The target is a bacterial glyoxalase family protein: MKIDHIALYVKDLEVSKAFYETSFGAKSNELYHNPKTDLHTYFLSFDSGARLEIMWRPNLSERLDKIMNEGLIHLAFSVGSKEAVDALTQKIVNEGYVCFSPPRTTGDGYYESVILDPDGNMVEITI

The starting binder is a nanobody: DVQLVESGGGLVQAGGSLRVSCAASGRTSSLLIMGWFRQAPGKEREFVAAIILIYDLTYYADSVKGRFTISRDSAKNTVYLQMNSLKPEDTAVYYCAANRVARNFTNTPKRKADYWGQGTQVTVSS

Co-folded model of the target and the binder:
Amino acid sequence: MKIDHIALYVKDLEVSKAFYETSFGAKSNELYHNPKTDLHTYFLSFDSGARLEIMWRPNLSERLDKIMNEGLIHLAFSVGSKEAVDALTQKIVNEGYVCFSPPRTTGDGYYESVILDPDGNMVEITI
Amino acid sequence: DVQLVESGGGLVQAGGSLRVSCAASGRTSSLLIMGWFRQAPGKEREFVAAIILIYDLTYYADSVKGRFTISRDSAKNTVYLQMNSLKPEDTAVYYCAANRVARNFTNTPKRKADYWGQGTQVTVSS
């Protein structure tokens, strides 16, 4: 048993798709459109592991509060080395995205940074 | 759409303090970042301060760090810039800016904000 994918509603499919393609090397399938619900989706694949499904539909409720709520908190990407964590974090910051937490060793011994995706979701970059 | 309206500008003596406000109206729940830029006569617009609304994470230009504080009133969709220890070099029109996407306002080649206010004049006399 494995996680096949995780799904996100996003404000703008093309902005999110471009972010994950450019920053994390995602490869997208063709846009799916459900004409009954007007749901639009992409599946984003990476070198291995679970896929990321990004979704949009009309009349999404905007989240009123993203401050320290219960629920899913971040996605984490393993990039293979401390040097890769540093390099990718700097690349994403140079592209104008927000770094929530710069690369550091955590109290439990992991080396990681946290950046925000276009919708303000935390994305962890780790070894 | 979102509209941004600045207020609180004025004339102040060097060493003094001033607080400017930016009130957001319209579809404000879509905003992720708000901040301040300034433009002195004959100069390019420069970044001053920003706040990531969902995390209250703040960041500042080096020229104002330790003197300026950005904050917000979450109930009123209003962002404040408290400016202390003002210098004549701080004289500028101060613009409120906002983004729906989590991109910082730092000195990138395309320094984009989704929304801009009209600006408020701050003048610091010697």

Residues are numbered sequentially along each chain, not by an antibody scheme. The site centres on two stretches of the target, Glu95 to Phe100 and Leu116 to Met122. The nanobody's CDR2 covers a hydrophobic patch formed by target Val98, Phe100, Leu116 and Met122. CDR3 makes backbone hydrogen bonds with target Gly96 and Pro118, while CDR1 reaches target Glu62 and Asp119. All structures and binding changes here are computed predictions, not laboratory measurements. Each round mutates the parent, meaning the best design so far.

Round 1 combines Ser30Asn, Tyr55Asn and Arg100Tyr. Ser30 and Arg100 only graze the target, whereas Tyr55 lies against target Phe100, Leu116 and Met122 and hydrogen-bonds to the Gly120 backbone. Predicted binding is much weaker, and the variant cannot be placed reliably. A small polar asparagine would probably cover the patch poorly, though the other mutations may contribute.

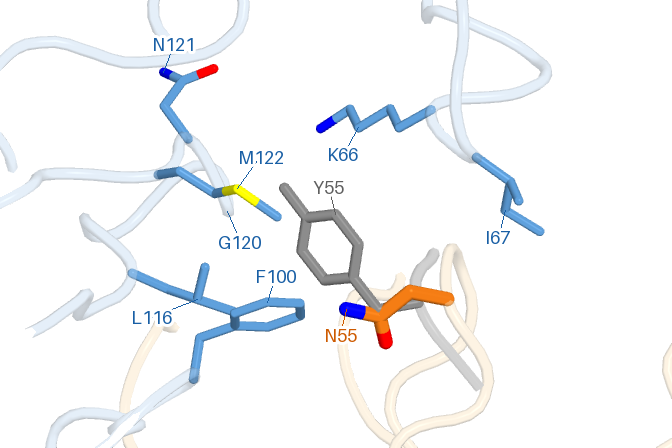
Tyr55Asn is overlaid on the parent's pose, with the old side chain gray, the new one orange and target residues, including Phe100, Leu116 and Met122, blue. Here and below, any dashes link polar atoms that lie close in one sampled model; the text counts only contacts that most of the models share.

Round 2 tries Ser29Gly, Leu57Asp and Ala102Ser. Ser29 hydrogen-bonds to target Glu62, Leu57 rests on target Phe100, and Ala102 sits against target Leu116 while bonding to the Pro118 backbone. The set is predicted to diminish binding sharply. No dependable structure emerges, but putting polar groups at two hydrophobic contacts is a plausible cause.

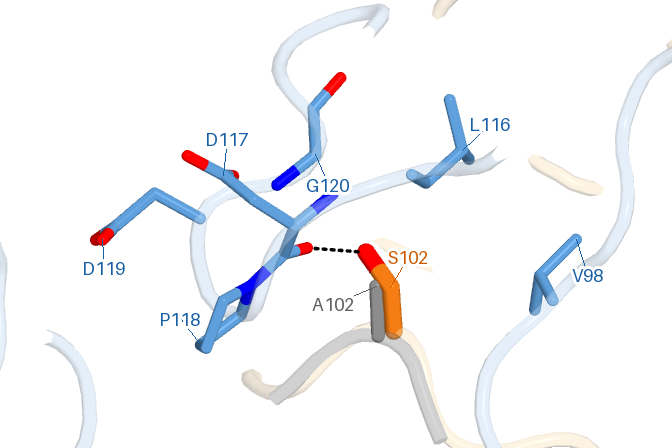
Ala102Ser is shown near target Val98, Leu116 and Pro118.

Round 3 makes Tyr55Leu alone, replacing the ring that spans the hydrophobic patch and bonds to target Gly120. The variant is predicted to bind more weakly, and its placement is uncertain. Hydrophobicity alone seems insufficient here: leucine lacks tyrosine's reach, flat face and hydroxyl.

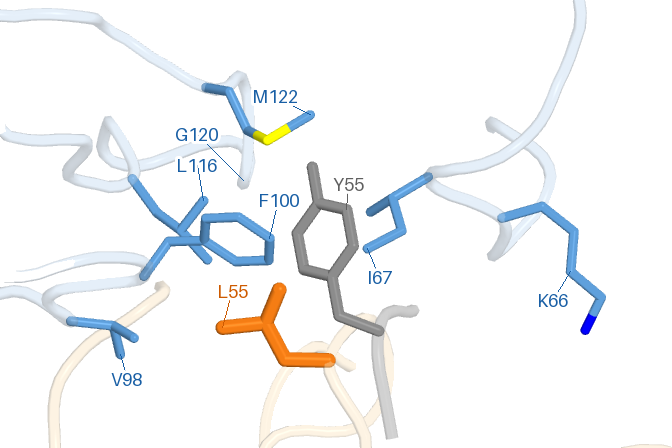
Tyr55Leu is shown with target Phe100, Leu116, Gly120 and Met122.

Round 4 introduces Leu57Met, Val101Ile and Lys112Pro. Leu57 touches target Phe100, Val101 touches target Pro118, and Lys112 has no lasting contact. Predicted binding is stronger, and this variant becomes the parent. Met57 stays on target Phe100, while Ile101 reaches target Val15 as well as Pro118. The extra nonpolar contact may help, although the three mutations are not separated.

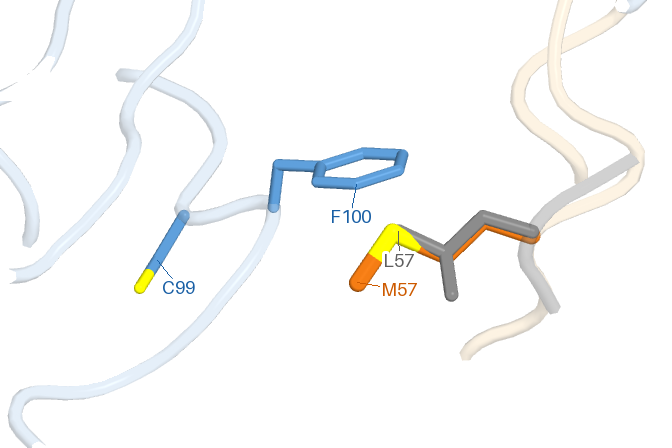
Leu57Met is shown beside target Cys99 and Phe100.

Round 5 tests Ser30His, Ile52Trp and Ile54Phe. Ile52 sits on target Val98, Ser30 brushes target Lys11 and Glu62, and Ile54 skims target Gly120 and the loop around Asp65. The variant is predicted to bind far more weakly and has no reliable pose. All three side chains grow, so crowding is a reasonable guess.

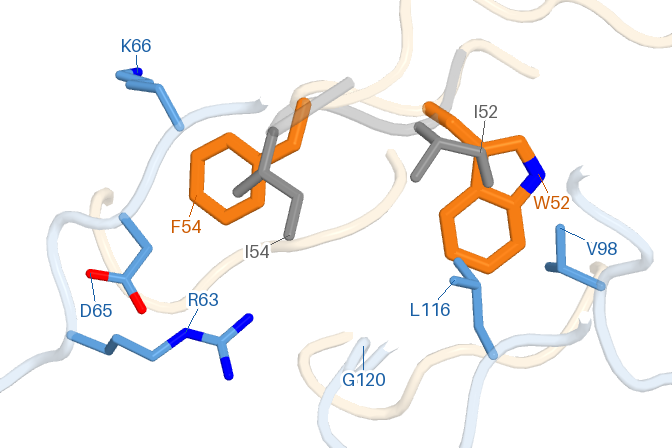
Ile54Phe and Ile52Trp are shown with target Asp65, Val98, Leu116 and Gly120.

Round 6 brings Leu53Tyr, Tyr55Phe and Tyr59Met. Leu53 grazes target Asp65, and Tyr55 bonds to target Gly120. In this parent, Tyr59 touches target Val98 and hydrogen-bonds to the Cys99 backbone. Predicted binding is weaker. Tyr53 remains peripheral, Phe55 covers the patch without the hydrogen bond, and Met59 makes no steady contact. Losing either tyrosine's interactions could account for the decline.

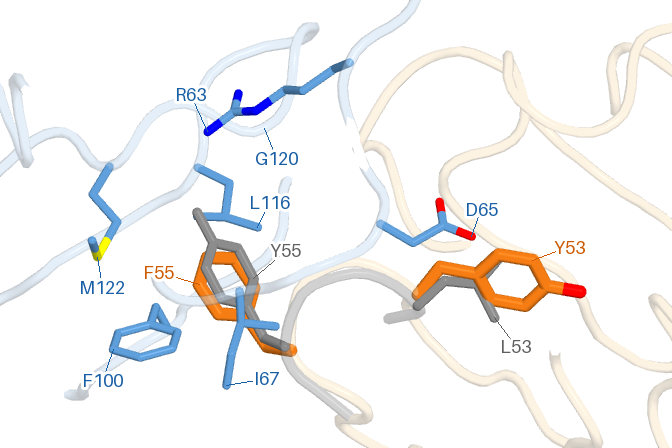
Tyr55Phe and Leu53Tyr are shown with target Asp65, Phe100 and Gly120.

Round 7 alters CDR3 with Ile101Gly, Ala102Ile and Arg103Glu. Ile101 contacts target Val15 and Pro118, Ala102 fits against target Leu116, and Arg103 lies on and hydrogen-bonds to target Tyr97. The mutations are predicted to diminish binding greatly, leaving no trustworthy pose. Glycine removes a packing side chain, isoleucine may crowd the close backbone pairing, and glutamate reverses a charge; any could matter.

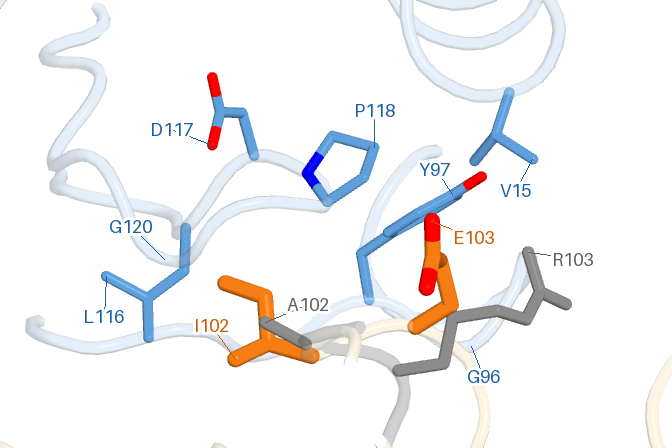
Ala102Ile and Arg103Glu are overlaid on the parent's pose near target Tyr97, Leu116 and Pro118.

Round 8 combines Leu32Arg, Ile52Thr and Arg100Asn. Leu32 rests against target Asp119, Ile52 against target Val98, and the Arg100 backbone bonds to target Lys11. Predicted binding is weaker, and the new contacts are uncertain. Arginine near an aspartate might suggest a salt bridge, but any such benefit apparently fails to offset the costs of this set.

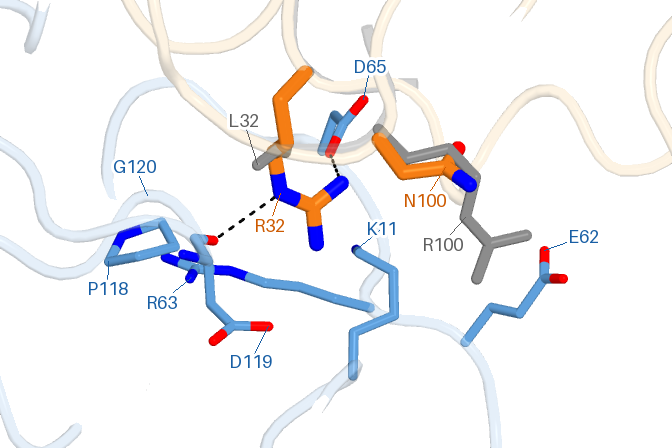
Leu32Arg and Arg100Asn are shown near target Lys11, Glu62 and Asp119.

Round 9 makes only Leu32Tyr, at the contact with target Asp119. This variant is predicted to bind more weakly. Tyr32 meets target Leu116 and Gly120 instead. Binder Asn107 gains contact with target Gly96, but Tyr59 leaves target Val98 and Asn104 loses a hydrogen bond to the target's Tyr97 backbone. The larger ring seems to shift the neighbouring loops.

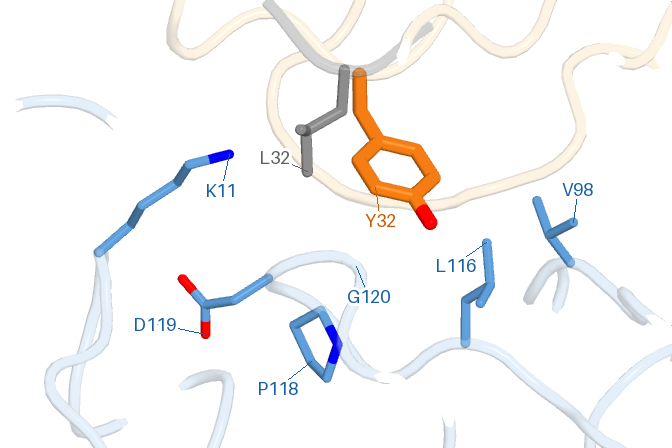
Leu32Tyr is shown with target Leu116, Asp119 and Gly120.

Round 10 tests Ile101Phe, where isoleucine touches target Val15 and Pro118. The mutation is predicted to boost binding and is carried forward. Phe101 keeps both contacts and adds target Lys11 and Asp12, while the binder's Ser30 backbone gains a hydrogen bond to that lysine. The broad ring probably covers this surface more fully; even charged residues offer carbon atoms to pack against.

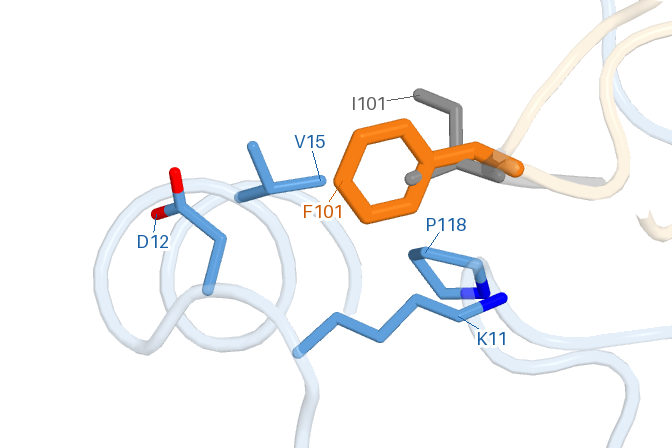
Ile101Phe is shown with target Lys11, Asp12, Val15 and Pro118.

Round 11 tries Tyr59Ala, Asn99Asp and Lys110Gly, at positions with no steady target contact in the current parent. Predicted binding is about the same, so the parent stays. The replacements also make no lasting contact, and the few shifts elsewhere appear to have little net effect.

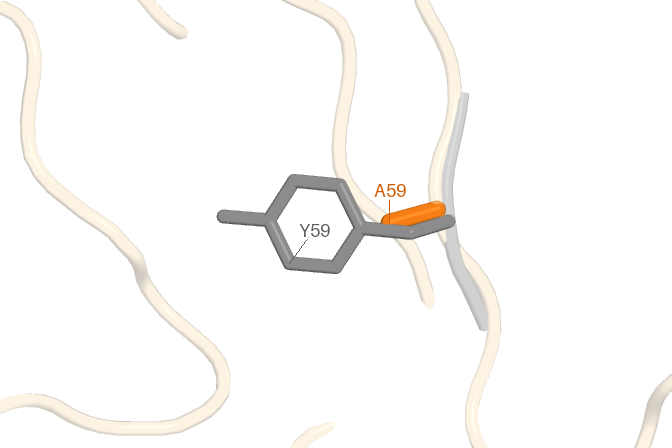
Tyr59Ala is shown with no target residue close enough to draw.

Round 12 takes Lys110Gly by itself, removing a side chain that does not engage the target. Predicted binding is essentially unchanged, and the mutation is not kept. Gly110 makes no contact either, suggesting that Tyr59Ala and Asn99Asp together were also roughly neutral.

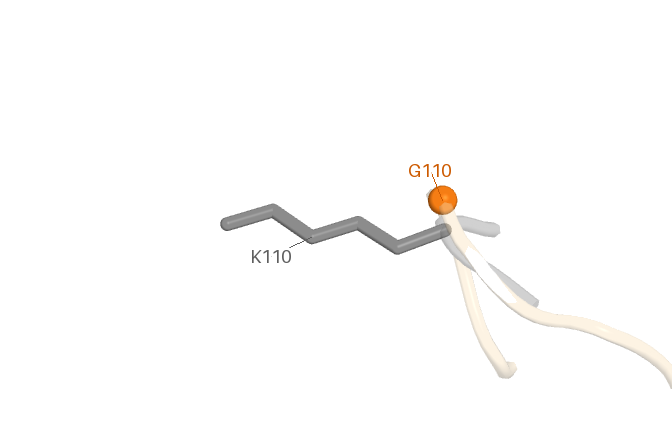
Lys110Gly is shown with no target residue within drawing range.

Round 13 applies Met57Leu, Phe101Ile and Pro112Glu. Met57 touches target Phe100, Phe101 spans target Lys11, Asp12, Val15 and Pro118, and Pro112 has no stable contact. The variant is predicted to bind more weakly. Leu57 still meets target Phe100, but Ile101 gives up target Lys11 and Asp12. That agrees with round 10, although the other mutations may share responsibility.

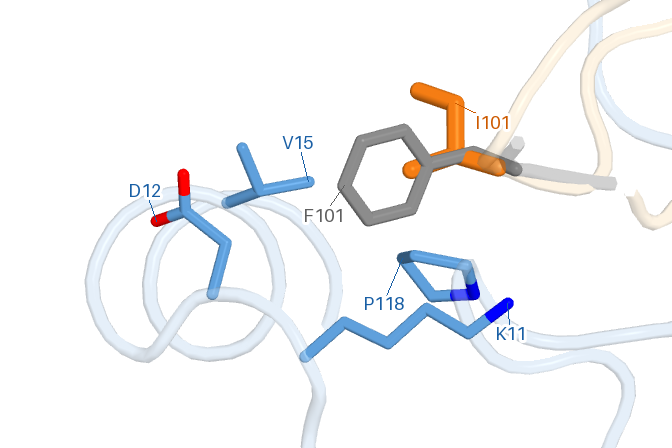
Phe101Ile is shown with target Lys11, Asp12, Val15 and Pro118.

Round 14 introduces Ser30Ile, Ile54Thr and Tyr55Lys. The Ser30 backbone bonds to target Lys11, Ile54 now sits against target Asp65 and Gly120, and Tyr55 covers the patch. Predicted binding is much weaker. Ile30 and Thr54 make only glancing contact, and Lys55 stays on the patch but loses target Met122 and the Gly120 bond. A salt bridge from framework Arg72 to target Asp65 also disappears. Placing a charge on a hydrophobic surface probably adds to the cost.

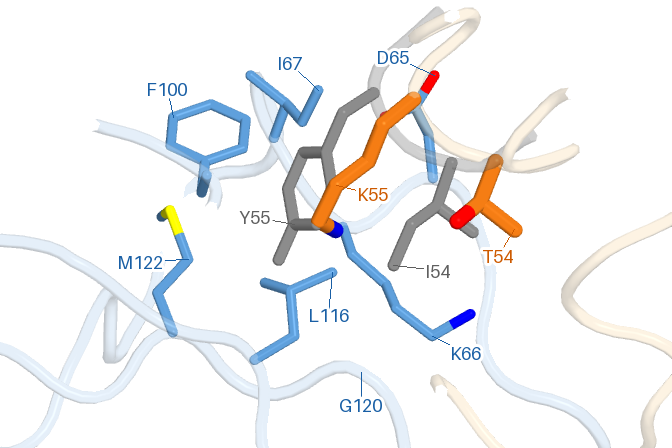
Tyr55Lys and Ile54Thr are shown with target Asp65, Ile67, Phe100 and Leu116.

Round 15 combines Tyr59Ala, Asn99Asp and Thr108Pro. Thr108 brushes target Gly96, and the other two have no steady contact. The variant is predicted to bind more tightly and becomes the parent. None of the new residues engages the target, but binder Lys110 now meets target Glu95, while Asn104 loses its bond to target Tyr97. These contacts do not clearly explain the gain. Since the other two mutations looked neutral earlier, proline may help by shaping CDR3, though it is not tested alone.

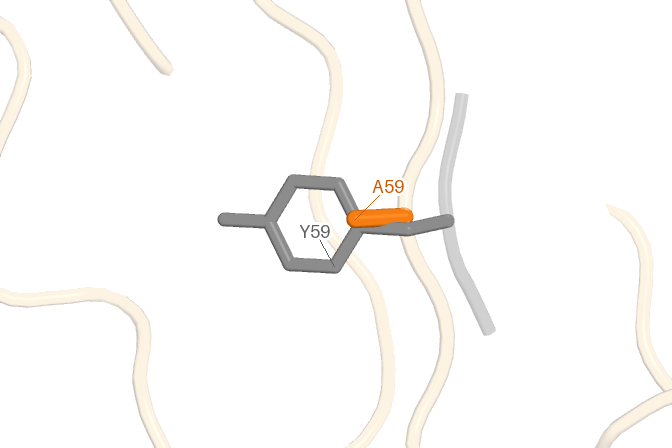
Tyr59Ala is shown without target residues, none being near enough to draw.

Round 16 tests Leu32Phe, Tyr55Met and Thr106Ser. Leu32 touches target Asp119, Tyr55 spans the patch, and Thr106 rests on target Gly96. The set is predicted to diminish binding greatly. Phe32 shifts to target Gly120, Met55 retains only target Phe100, and Ser106 loses its contact. Binder Arg72 and Lys110 also lose their partners, so the damage seems spread across the interface.

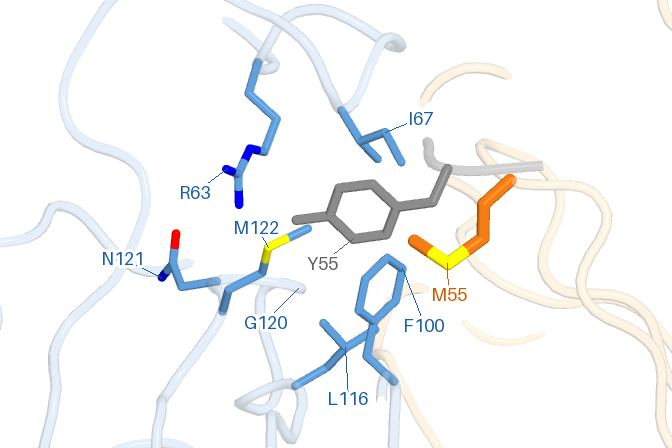
Tyr55Met is shown with target Phe100, Leu116 and Met122.

Round 17 changes the same positions with Leu32Asp, Tyr55Glu and Thr106His, again replacing the residues on target Asp119, the patch and Gly96. Predicted binding is far weaker, with no reliable placement. Asp32 may be repelled by target Asp119, and Glu55 would put a charge on nonpolar surface.

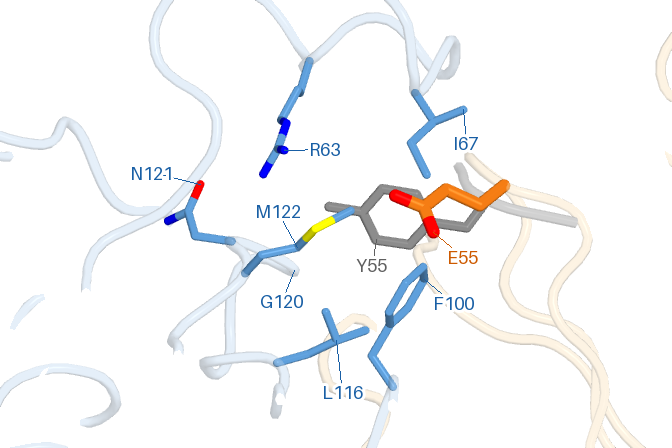
Tyr55Glu is overlaid on the parent's pose near target Phe100, Leu116 and Met122.

The best design comes from round 15 and is predicted to bind much more tightly than the start. It carries Leu57Met, Tyr59Ala, Asn99Asp, Val101Phe, Thr108Pro and Lys112Pro: DVQLVESGGGLVQAGGSLRVSCAASGRTSSLLIMGWFRQAPGKEREFVAAIILIYDMTAYADSVKGRFTISRDSAKNTVYLQMNSLKPEDTAVYYCAADRFARNFTNPPKRPADYWGQGTQVTVSS

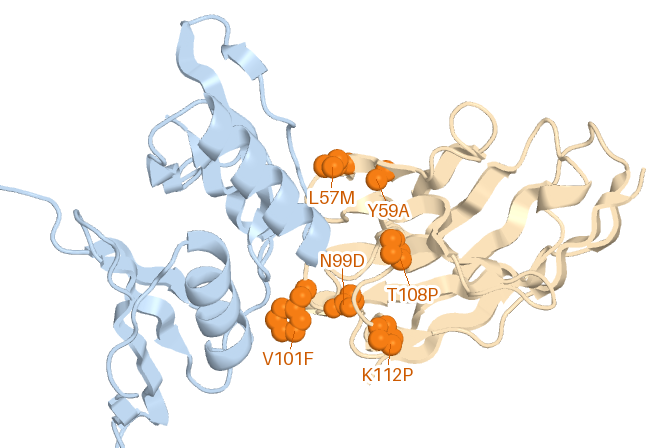
The final complex shows the target in pale blue and the binder in pale orange, with side chains that differ from the start as orange spheres.

Against this target, the predictions favor two aromatic anchors on the binder. Tyr55 covers target Phe100, Leu116 and Met122 while hydrogen-bonding to the Gly120 backbone, and every variant replacing it has weaker predicted binding. Phe101 spreads over target Lys11, Asp12, Val15 and Pro118, and is favored over isoleucine.

Around these anchors, the predictions favor moderately sized hydrophobic side chains at binder positions 32, 52, 54 and 57. They also favor keeping the small Ala102 where CDR3 pairs with the target backbone, and Arg103 against target Tyr97, though most of this evidence comes from combined mutations. Prolines at binder positions 108 and 112 accompany predicted gains without steady target contact. The changes to avoid are polar or charged side chains on the hydrophobic patch, a bulky ring at binder position 32 and, less certainly, added bulk at 52, 54 and 102.